The starting design was a nanobody modelled against an actinomycete protein, the HTH-type transcriptional regulator MT1864/Rv1816-like C-terminal domain-containing protein. All structures and binding outcomes here were computed, and none was measured. Numbering runs sequentially along each chain, not by an antibody scheme.

Target: MVAHVLDELADRVAAALAGRAGKDALVAFATAYREFAKAHPGRYAATQPRLDPQKATPEVVAAGRRHAELTRAILRGYGVPESEQTPAVRLLSSTFHGYVTLEIAGGFAHTGDVDASWSRILDALDVTLRNWPTD

Starting design: QVQLQESGGGLVQAGGSLRLSCAASGSISDGYWRGWYRQAPGKEREFVAAINSGGSTQYADSVKGRFTISRDNAKNTVYLQMNSLKPEDTAVYYCAVVVSDFFIEAYWGQGTQVTVSS

Here is the predicted structure of the unmutated complex.
Amino acid sequence: MVAHVLDELADRVAAALAGRAGKDALVAFATAYREFAKAHPGRYAATQPRLDPQKATPEVVAAGRRHAELTRAILRGYGVPESEQTPAVRLLSSTFHGYVTLEIAGGFAHTGDVDASWSRILDALDVTLRNWPTD
Amino acid sequence: QVQLQESGGGLVQAGGSLRLSCAASGSISDGYWRGWYRQAPGKEREFVAAINSGGSTQYADSVKGRFTISRDNAKNTVYLQMNSLKPEDTAVYYCAVVVSDFFIEAYWGQGTQVTVSS
């Protein structure tokens, strides 16, 4: 059930975020997300939007909202203004989804250290968020 | 942040018609679905109808041919025309904006009561 999967991931993310701010919070969120997707690829796939309003039950959308609020809290910690929250959320979601989807599919197997490149991406996101436009 | 305001609910006899309106304040960008859901007492909230920014529509089987969803972009408003109403259509009707920036989520209105008497 998609709502239960989303709530489980949100619980893992919230636990990982406890007592963390800035880059530590970003890394904790990203790590929890990636570990979940790699450990449970079928359950992860079930959470991905093919936006179908007939499947957007109150329980599913409430669980999705909980995730959005956790993500926005990280972004507020970086000082991203409310008017810029949506594009910053989309940066994070597309980056995480793109990476884990390719990683699960085995797309990175031929070159380089997959964990090292993940870490480099988080470094780049941290720099980007620290310098996000404030106006 | 999107705020939604429903109107147009009320009491109507079976076979009658009502038109619900849902005005949104704030920006609603392309890719969003605007929709109507309903909840009868003691029942789960259920999907009724939706329309996306491109004009594509979806309907629950129970309302096909009787209900029509439409939009007026100039007024930032979505309408639900409900014809041939049945007592089974009695519910609180909620409008929603459904988005998926990270995971699927929705913004809900406060609801408007529709009561269809037999």

The binder's CDR3 set F102 and F103 among the target's helices, with D101 beside them pairing with target R90. Binder W33, Y37, F47, A50 and Q58 gathered around P53, in a target loop running from P49 to A56. Binder residues 105 to 108 lay along the helix bearing target V61 and R65.

The first variant carried G31T, F102Y and E105K. G31 had grazed target L51, F102 had nestled among target F29, Y33, T71, V89, L92 and S93, and E105 had rested on target R65. As a result of the substitutions, predicted affinity fell sharply. Y102 hydrogen-bonded to target Y33 but lost most of the hydrophobic packing, and K105 sat near target R72. Poorer burial and charge repulsion may both have contributed.

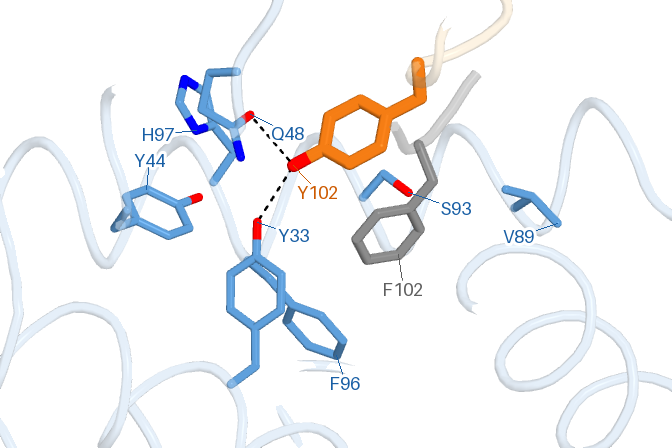
F102Y near target Y33, S93 and F96, with the old side chain gray, the new one orange and target residues blue. Here and below, any dashes link polar atoms that lie close in one sampled model; the text counts only contacts that most of the models share.

Next came G31E, Y59S and A106I. G31 and Y59 had only brushed target L51 and Q54, while A106 had lain against target V61. In the model, these seemed to hurt binding badly. No reliable pose emerged, so the contacts offered no explanation.

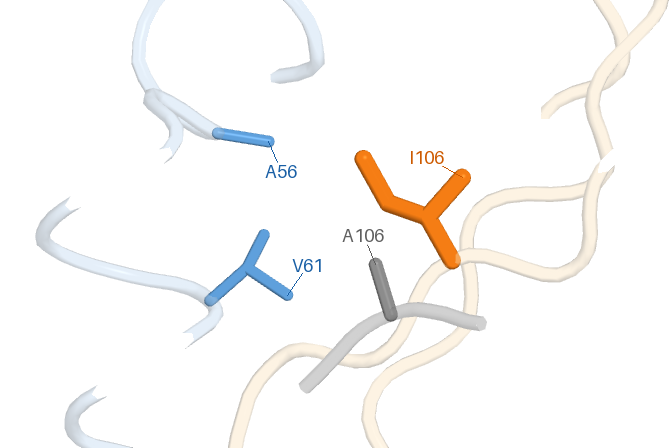
A106I with target A56 and V61.

A50V, S100G and F102H replaced residues that had touched target P53, target P49 and the hydrophobic pocket around F29, respectively. Given these substitutions, the variant was expected to fall short of the working design in binding. V50 still met P53, but G100 left P49. H102 hydrogen-bonded to target Y33 and Q48 while losing F29, T71, V89 and L92, which suggested that polar bonds were a poor exchange for filling the pocket.

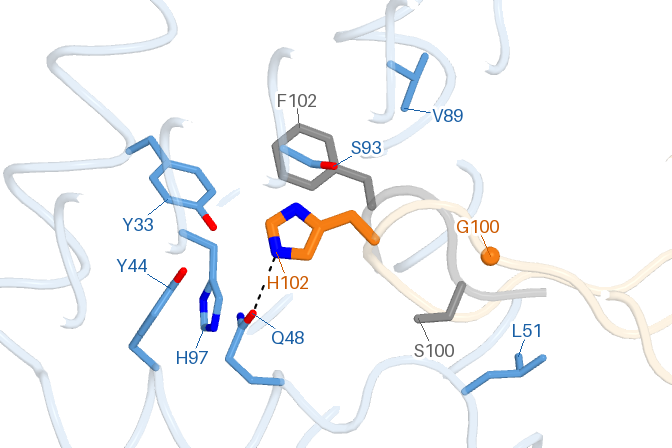
F102H and S100G with target Y33, Q48, L51 and S93.

V98H, D101E and F103L were tried together. V98 had skimmed target L51 and A56, D101 had bonded to target R90 and S93, and F103 had fitted against target L6, L9, Y33, T47 and H67. Computed affinity dropped steeply. The model could not place the binder with confidence, leaving the cause open.

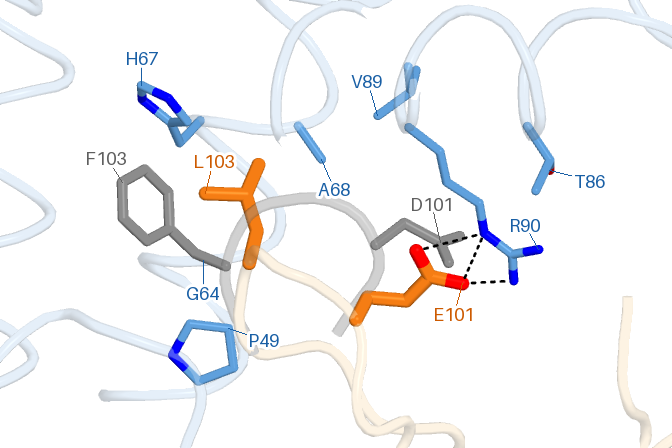
F103L and D101E with target H67, A68 and R90.

Q58K, S100R and F102Y altered a hydrogen-bond partner of target Q54, a neighbour of target P49 and the pocket phenylalanine. The set appeared to weaken predicted binding. K58 formed a salt bridge with target D52, and R100 hydrogen-bonded to target Q48 and the backbone of T47 and P49. However, Y102 missed target V89 and L92, and that loss may have outweighed the new bonds.

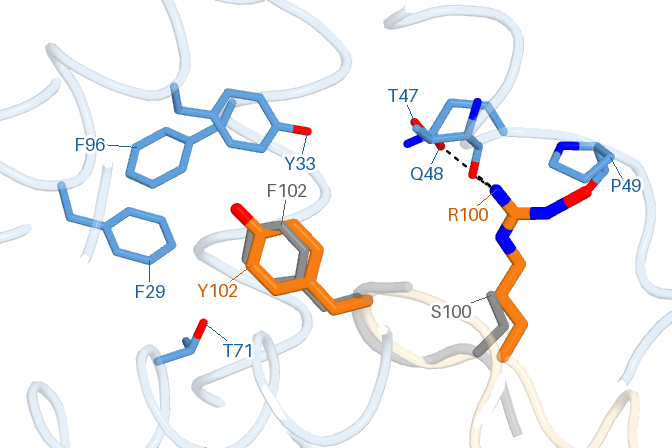
F102Y and S100R with target F29, Y33, T47, Q48 and P49.

Another variant combined Y59I, at the fringe near target Q54, with F102Y and F103Q, at the two rings lodged among the target helices. It was expected to bind far less well than the working design. Y102 retained only target S93, and Q103 shifted to target G64. The added polarity probably made both side chains poor occupants of their largely nonpolar sites.

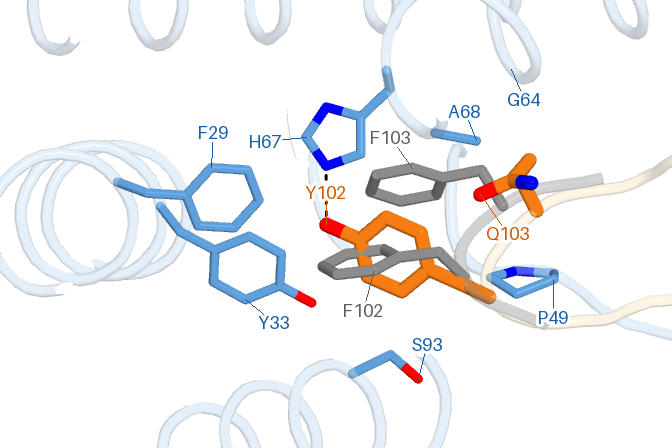
F102Y and F103Q with target F29, Y33, G64 and S93.

W33Y, F102W and I104M followed. W33 had covered target L51 and P53, F102 had occupied the pocket, and I104 had touched target L51 and A56. With these substitutions, predicted affinity increased. Binder Y33 kept both loop contacts, and M104 added target K55. W102 held most of the pocket, reached target F96 and hydrogen-bonded to target Y33. Indole plausibly offered a polar bond without sacrificing burial, though its share was not isolated. This became the working design.

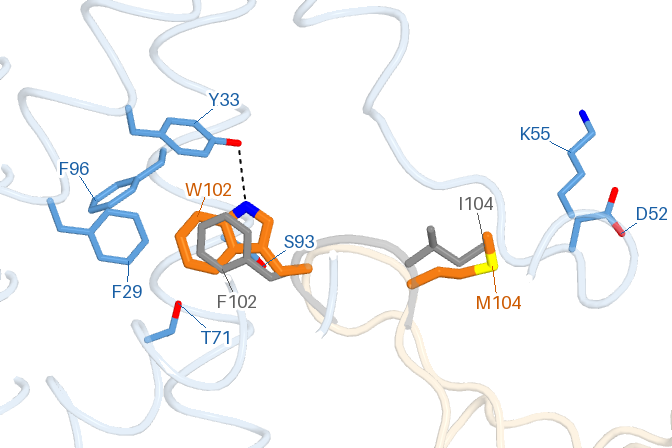
F102W and I104M with target F29, Y33, K55 and F96.

Y33M, M104Y and E105W came next. Binder Y33 had touched target L51 and P53, M104 had spanned target L51, K55 and A56, and E105 had leaned on target R65 and paired with R72. Modelled binding seemed to suffer greatly. Y104 hydrogen-bonded to the target backbone from R50 to D52, and W105 spread along the helix, but M33 lost L51 and binder Q58 lost its bond to target Q54. The bulkier residues may have disturbed the fit around the loop.

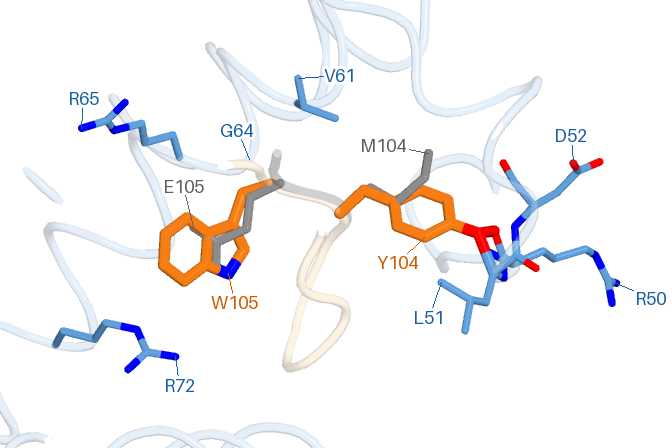
M104Y and E105W with target R50, L51, D52, R65 and R72.

D101E, M104I and E105G changed the binder's partners for target R90, the L51 to A56 stretch, and R65 and R72. Given all three, the variant was predicted to trail the working design by a wide margin. E101 turned to target R72 and T86, I104 held only A56, and G105 barely reached V61. The shorter side chains at 104 and 105 likely left too much surface uncovered.

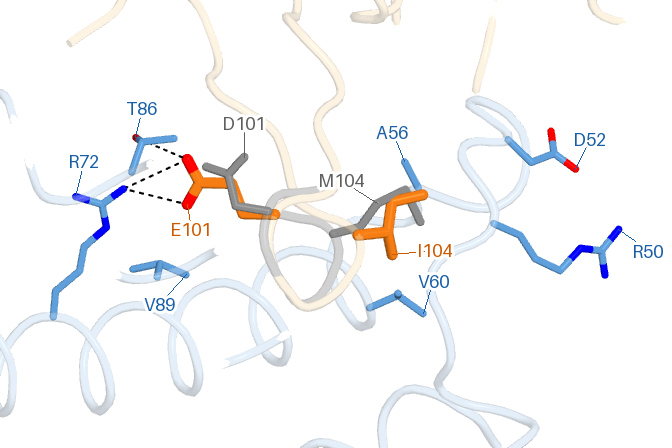
M104I and D101E with target A56, R72 and T86.

Y32D and N52D changed binder residues with no stable contact, and S100R changed one that now rested on target L51. As a result, computed affinity rose. D32 touched L51, and binder D52 remained free of the target. R100 kept L51 and hydrogen-bonded to the backbone of target P49, as it had in the earlier variant with F102Y. Its reach may have helped once the pocket was well filled. All three substitutions were carried forward.

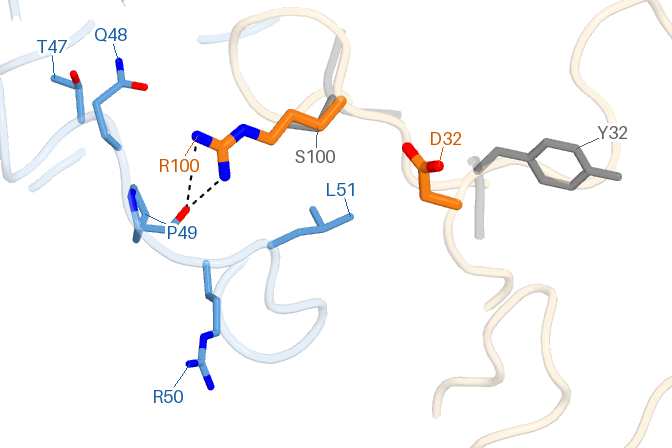
S100R and Y32D with target P49, R50 and L51.

Y33L, Y59S and R100N replaced residues that had lain on target L51 and P53, grazed Q54, and bonded to P49, respectively. The combination looked very damaging to predicted binding. L33 kept its contacts, but N100 made no bond to P49, and binder D32 and Q58 lost the L51 contact and the Q54 bond. Smaller side chains probably held the loop more loosely.

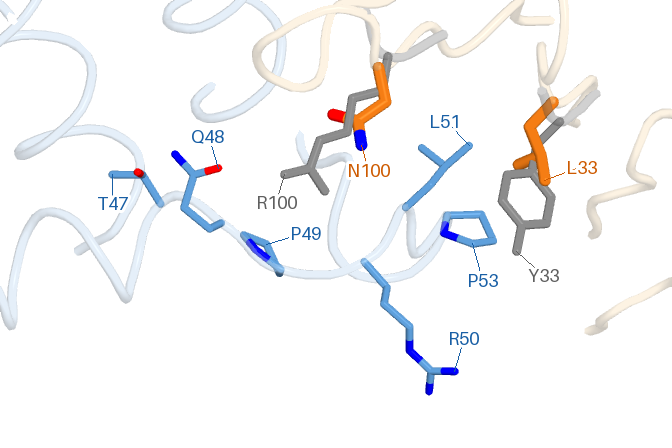
R100N and Y33L with target P49, L51 and P53.

In the next variant, D101P, F103I and Y107I replaced residues that had engaged target R90 and S93, the L6, L9, T47 and H67 site, and R65. It was expected to fall far short of the working design in binding. No dependable pose was found. Proline removes a charge and constrains the backbone, so it may have distorted CDR3, but no contacts could confirm this.

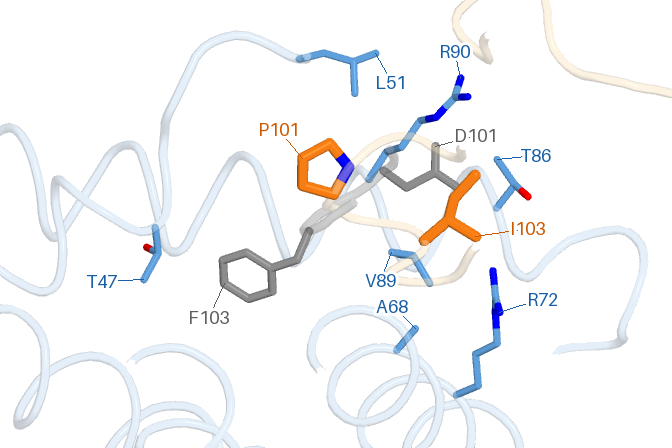
F103I and D101P, laid onto the earlier design's pose, with target T47, R72 and R90.

R100K, F103H and M104I acted on the bond to target P49, the ring beside target L6 and L9, and the packing on target L51, K55 and A56. Predicted affinity decreased greatly. The pose was again uncertain, as in several other variants lacking F103, although that loss was never tested alone.

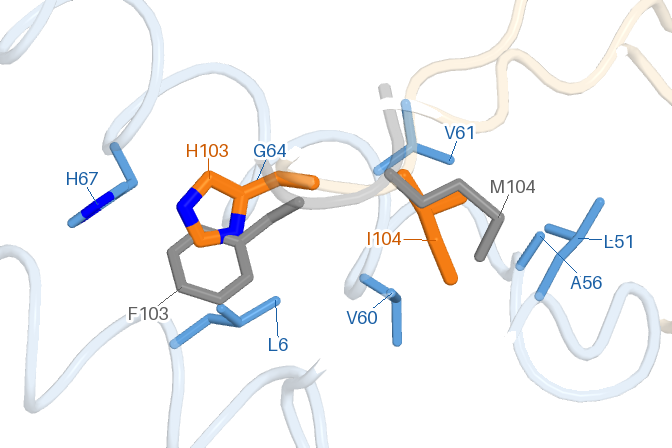
M104I and F103H with target L6, L51, A56 and H67.

Y33W, W102Y and F103Y exchanged the aromatics on target L51 and P53, in the F29 pocket, and beside target L6 and L9. In the model, this seemed to harm binding severely. W33 kept its contacts, but Y102 lost target F29, L92 and F96, and Y103 left L6 and L9, hydrogen-bonding to target H67. Aromatic character alone appeared insufficient, perhaps because the hydroxyls resisted burial.

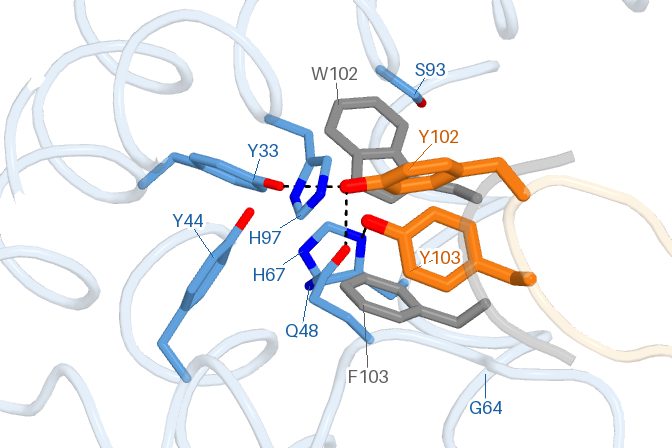
W102Y and F103Y with target Y33, H67, S93 and H97.

Y59M, E105I and Y107W were then applied. Y59 had brushed target Q54, E105 had touched target R65 and A68 and paired with R72, and Y107 had rested on R65. Given these, the variant was expected to surpass the working design in binding. I105 lay against target G64 and R65, W107 stayed on R65, and M59 made no lasting contact. Binder D101 switched from target R90 to R72. Nonpolar packing on the helix may have paid off because D101 took over that salt bridge. The variant became the working design.

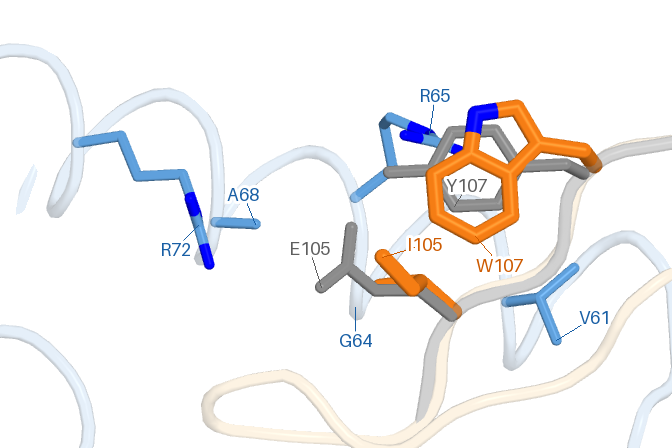
E105I and Y107W with target G64, R65 and R72.

Q58T, W102K and I105N replaced the residues on target P53 and Q54, in the pocket, and on target G64 and R65. Computed affinity declined sharply. T58 lost the Q54 hydrogen bond, N105 gained one to R65, and K102 touched only target Y33 and S93. A slim, charged lysine was probably ill suited to the broad hydrophobic pocket.

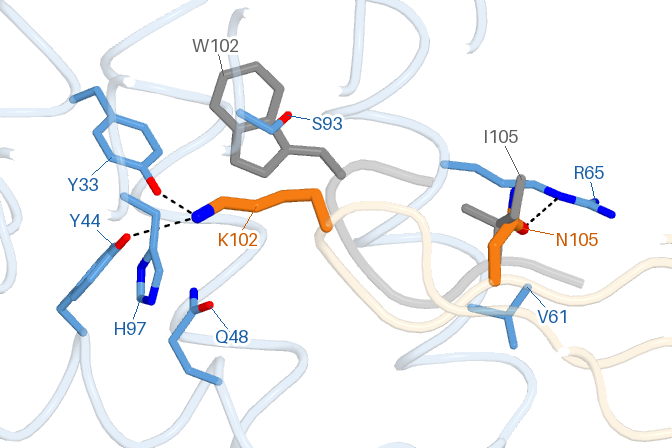
W102K and I105N with target Y33, R65 and S93.

Y33F, D101P and F103I changed residues that had contacted target L51 and P53, A68 and R72, and the L6 and L9 site. They seemed to hurt predicted binding heavily. The pose was unresolved, as it had been for the earlier pairing of D101P with F103I, so the effect of Y33F could not be judged.

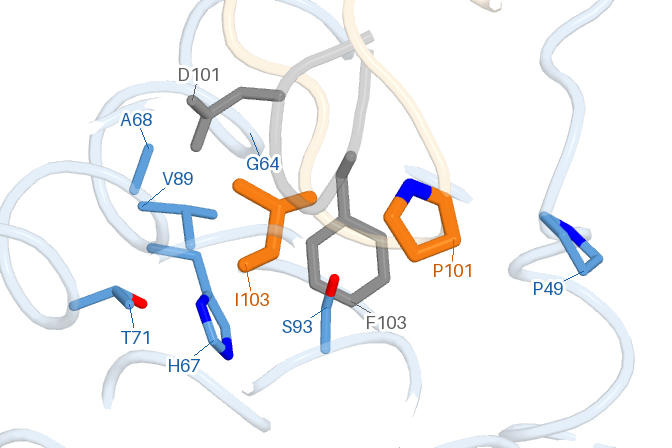
F103I and D101P with target H67, A68 and T71.

The best design overall carried Y32D, W33Y, N52D, Y59M, S100R, F102W, I104M, E105I and Y107W. Its interface was confidently modelled, and it was predicted to bind far better than the starting design.

Final design: QVQLQESGGGLVQAGGSLRLSCAASGSISDGDYRGWYRQAPGKEREFVAAIDSGGSTQMADSVKGRFTISRDNAKNTVYLQMNSLKPEDTAVYYCAVVVRDWFMIAWWGQGTQVTVSS

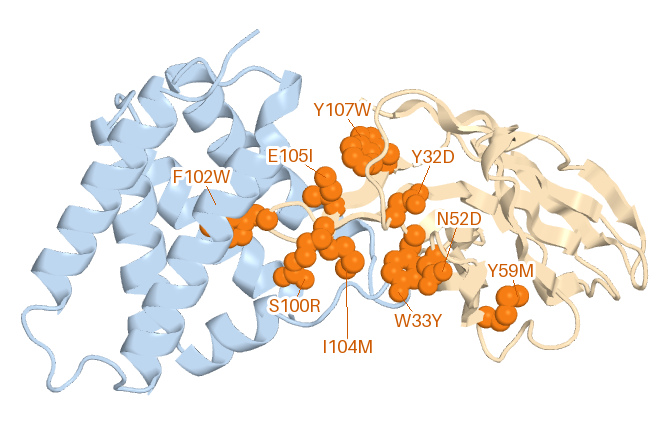
The whole final complex, with the target pale blue, the binder pale orange and side chains that differ from the start as orange spheres.

Substitutions always came in groups, so preferences at single positions remained inferences. Above all, the predictions favored two buried aromatics in CDR3: tryptophan at 102, filling the pocket of target F29, Y33, L92 and F96, and phenylalanine at 103, against target L6, L9, T47 and H67. Every variant with tyrosine, histidine or lysine at 102 fared worse, as did every one that replaced F103 or D101, the aspartate that paired with a target arginine.

Along the target loop, the predictions favored a long arginine at binder 100 reaching the P49 backbone, a flexible methionine at 104, tyrosine at 33 over L51 and P53, and the original Q58 bonded to Q54. On the helix bearing target G64 and R65, they favored isoleucine at 105 and tryptophan at 107, and counted against a positive charge near R72. Binder positions 32, 52 and 59 had no clear role in the final interface. The main thing to avoid was gaining hydrogen bonds or salt bridges at the cost of hydrophobic packing at 102 and 103.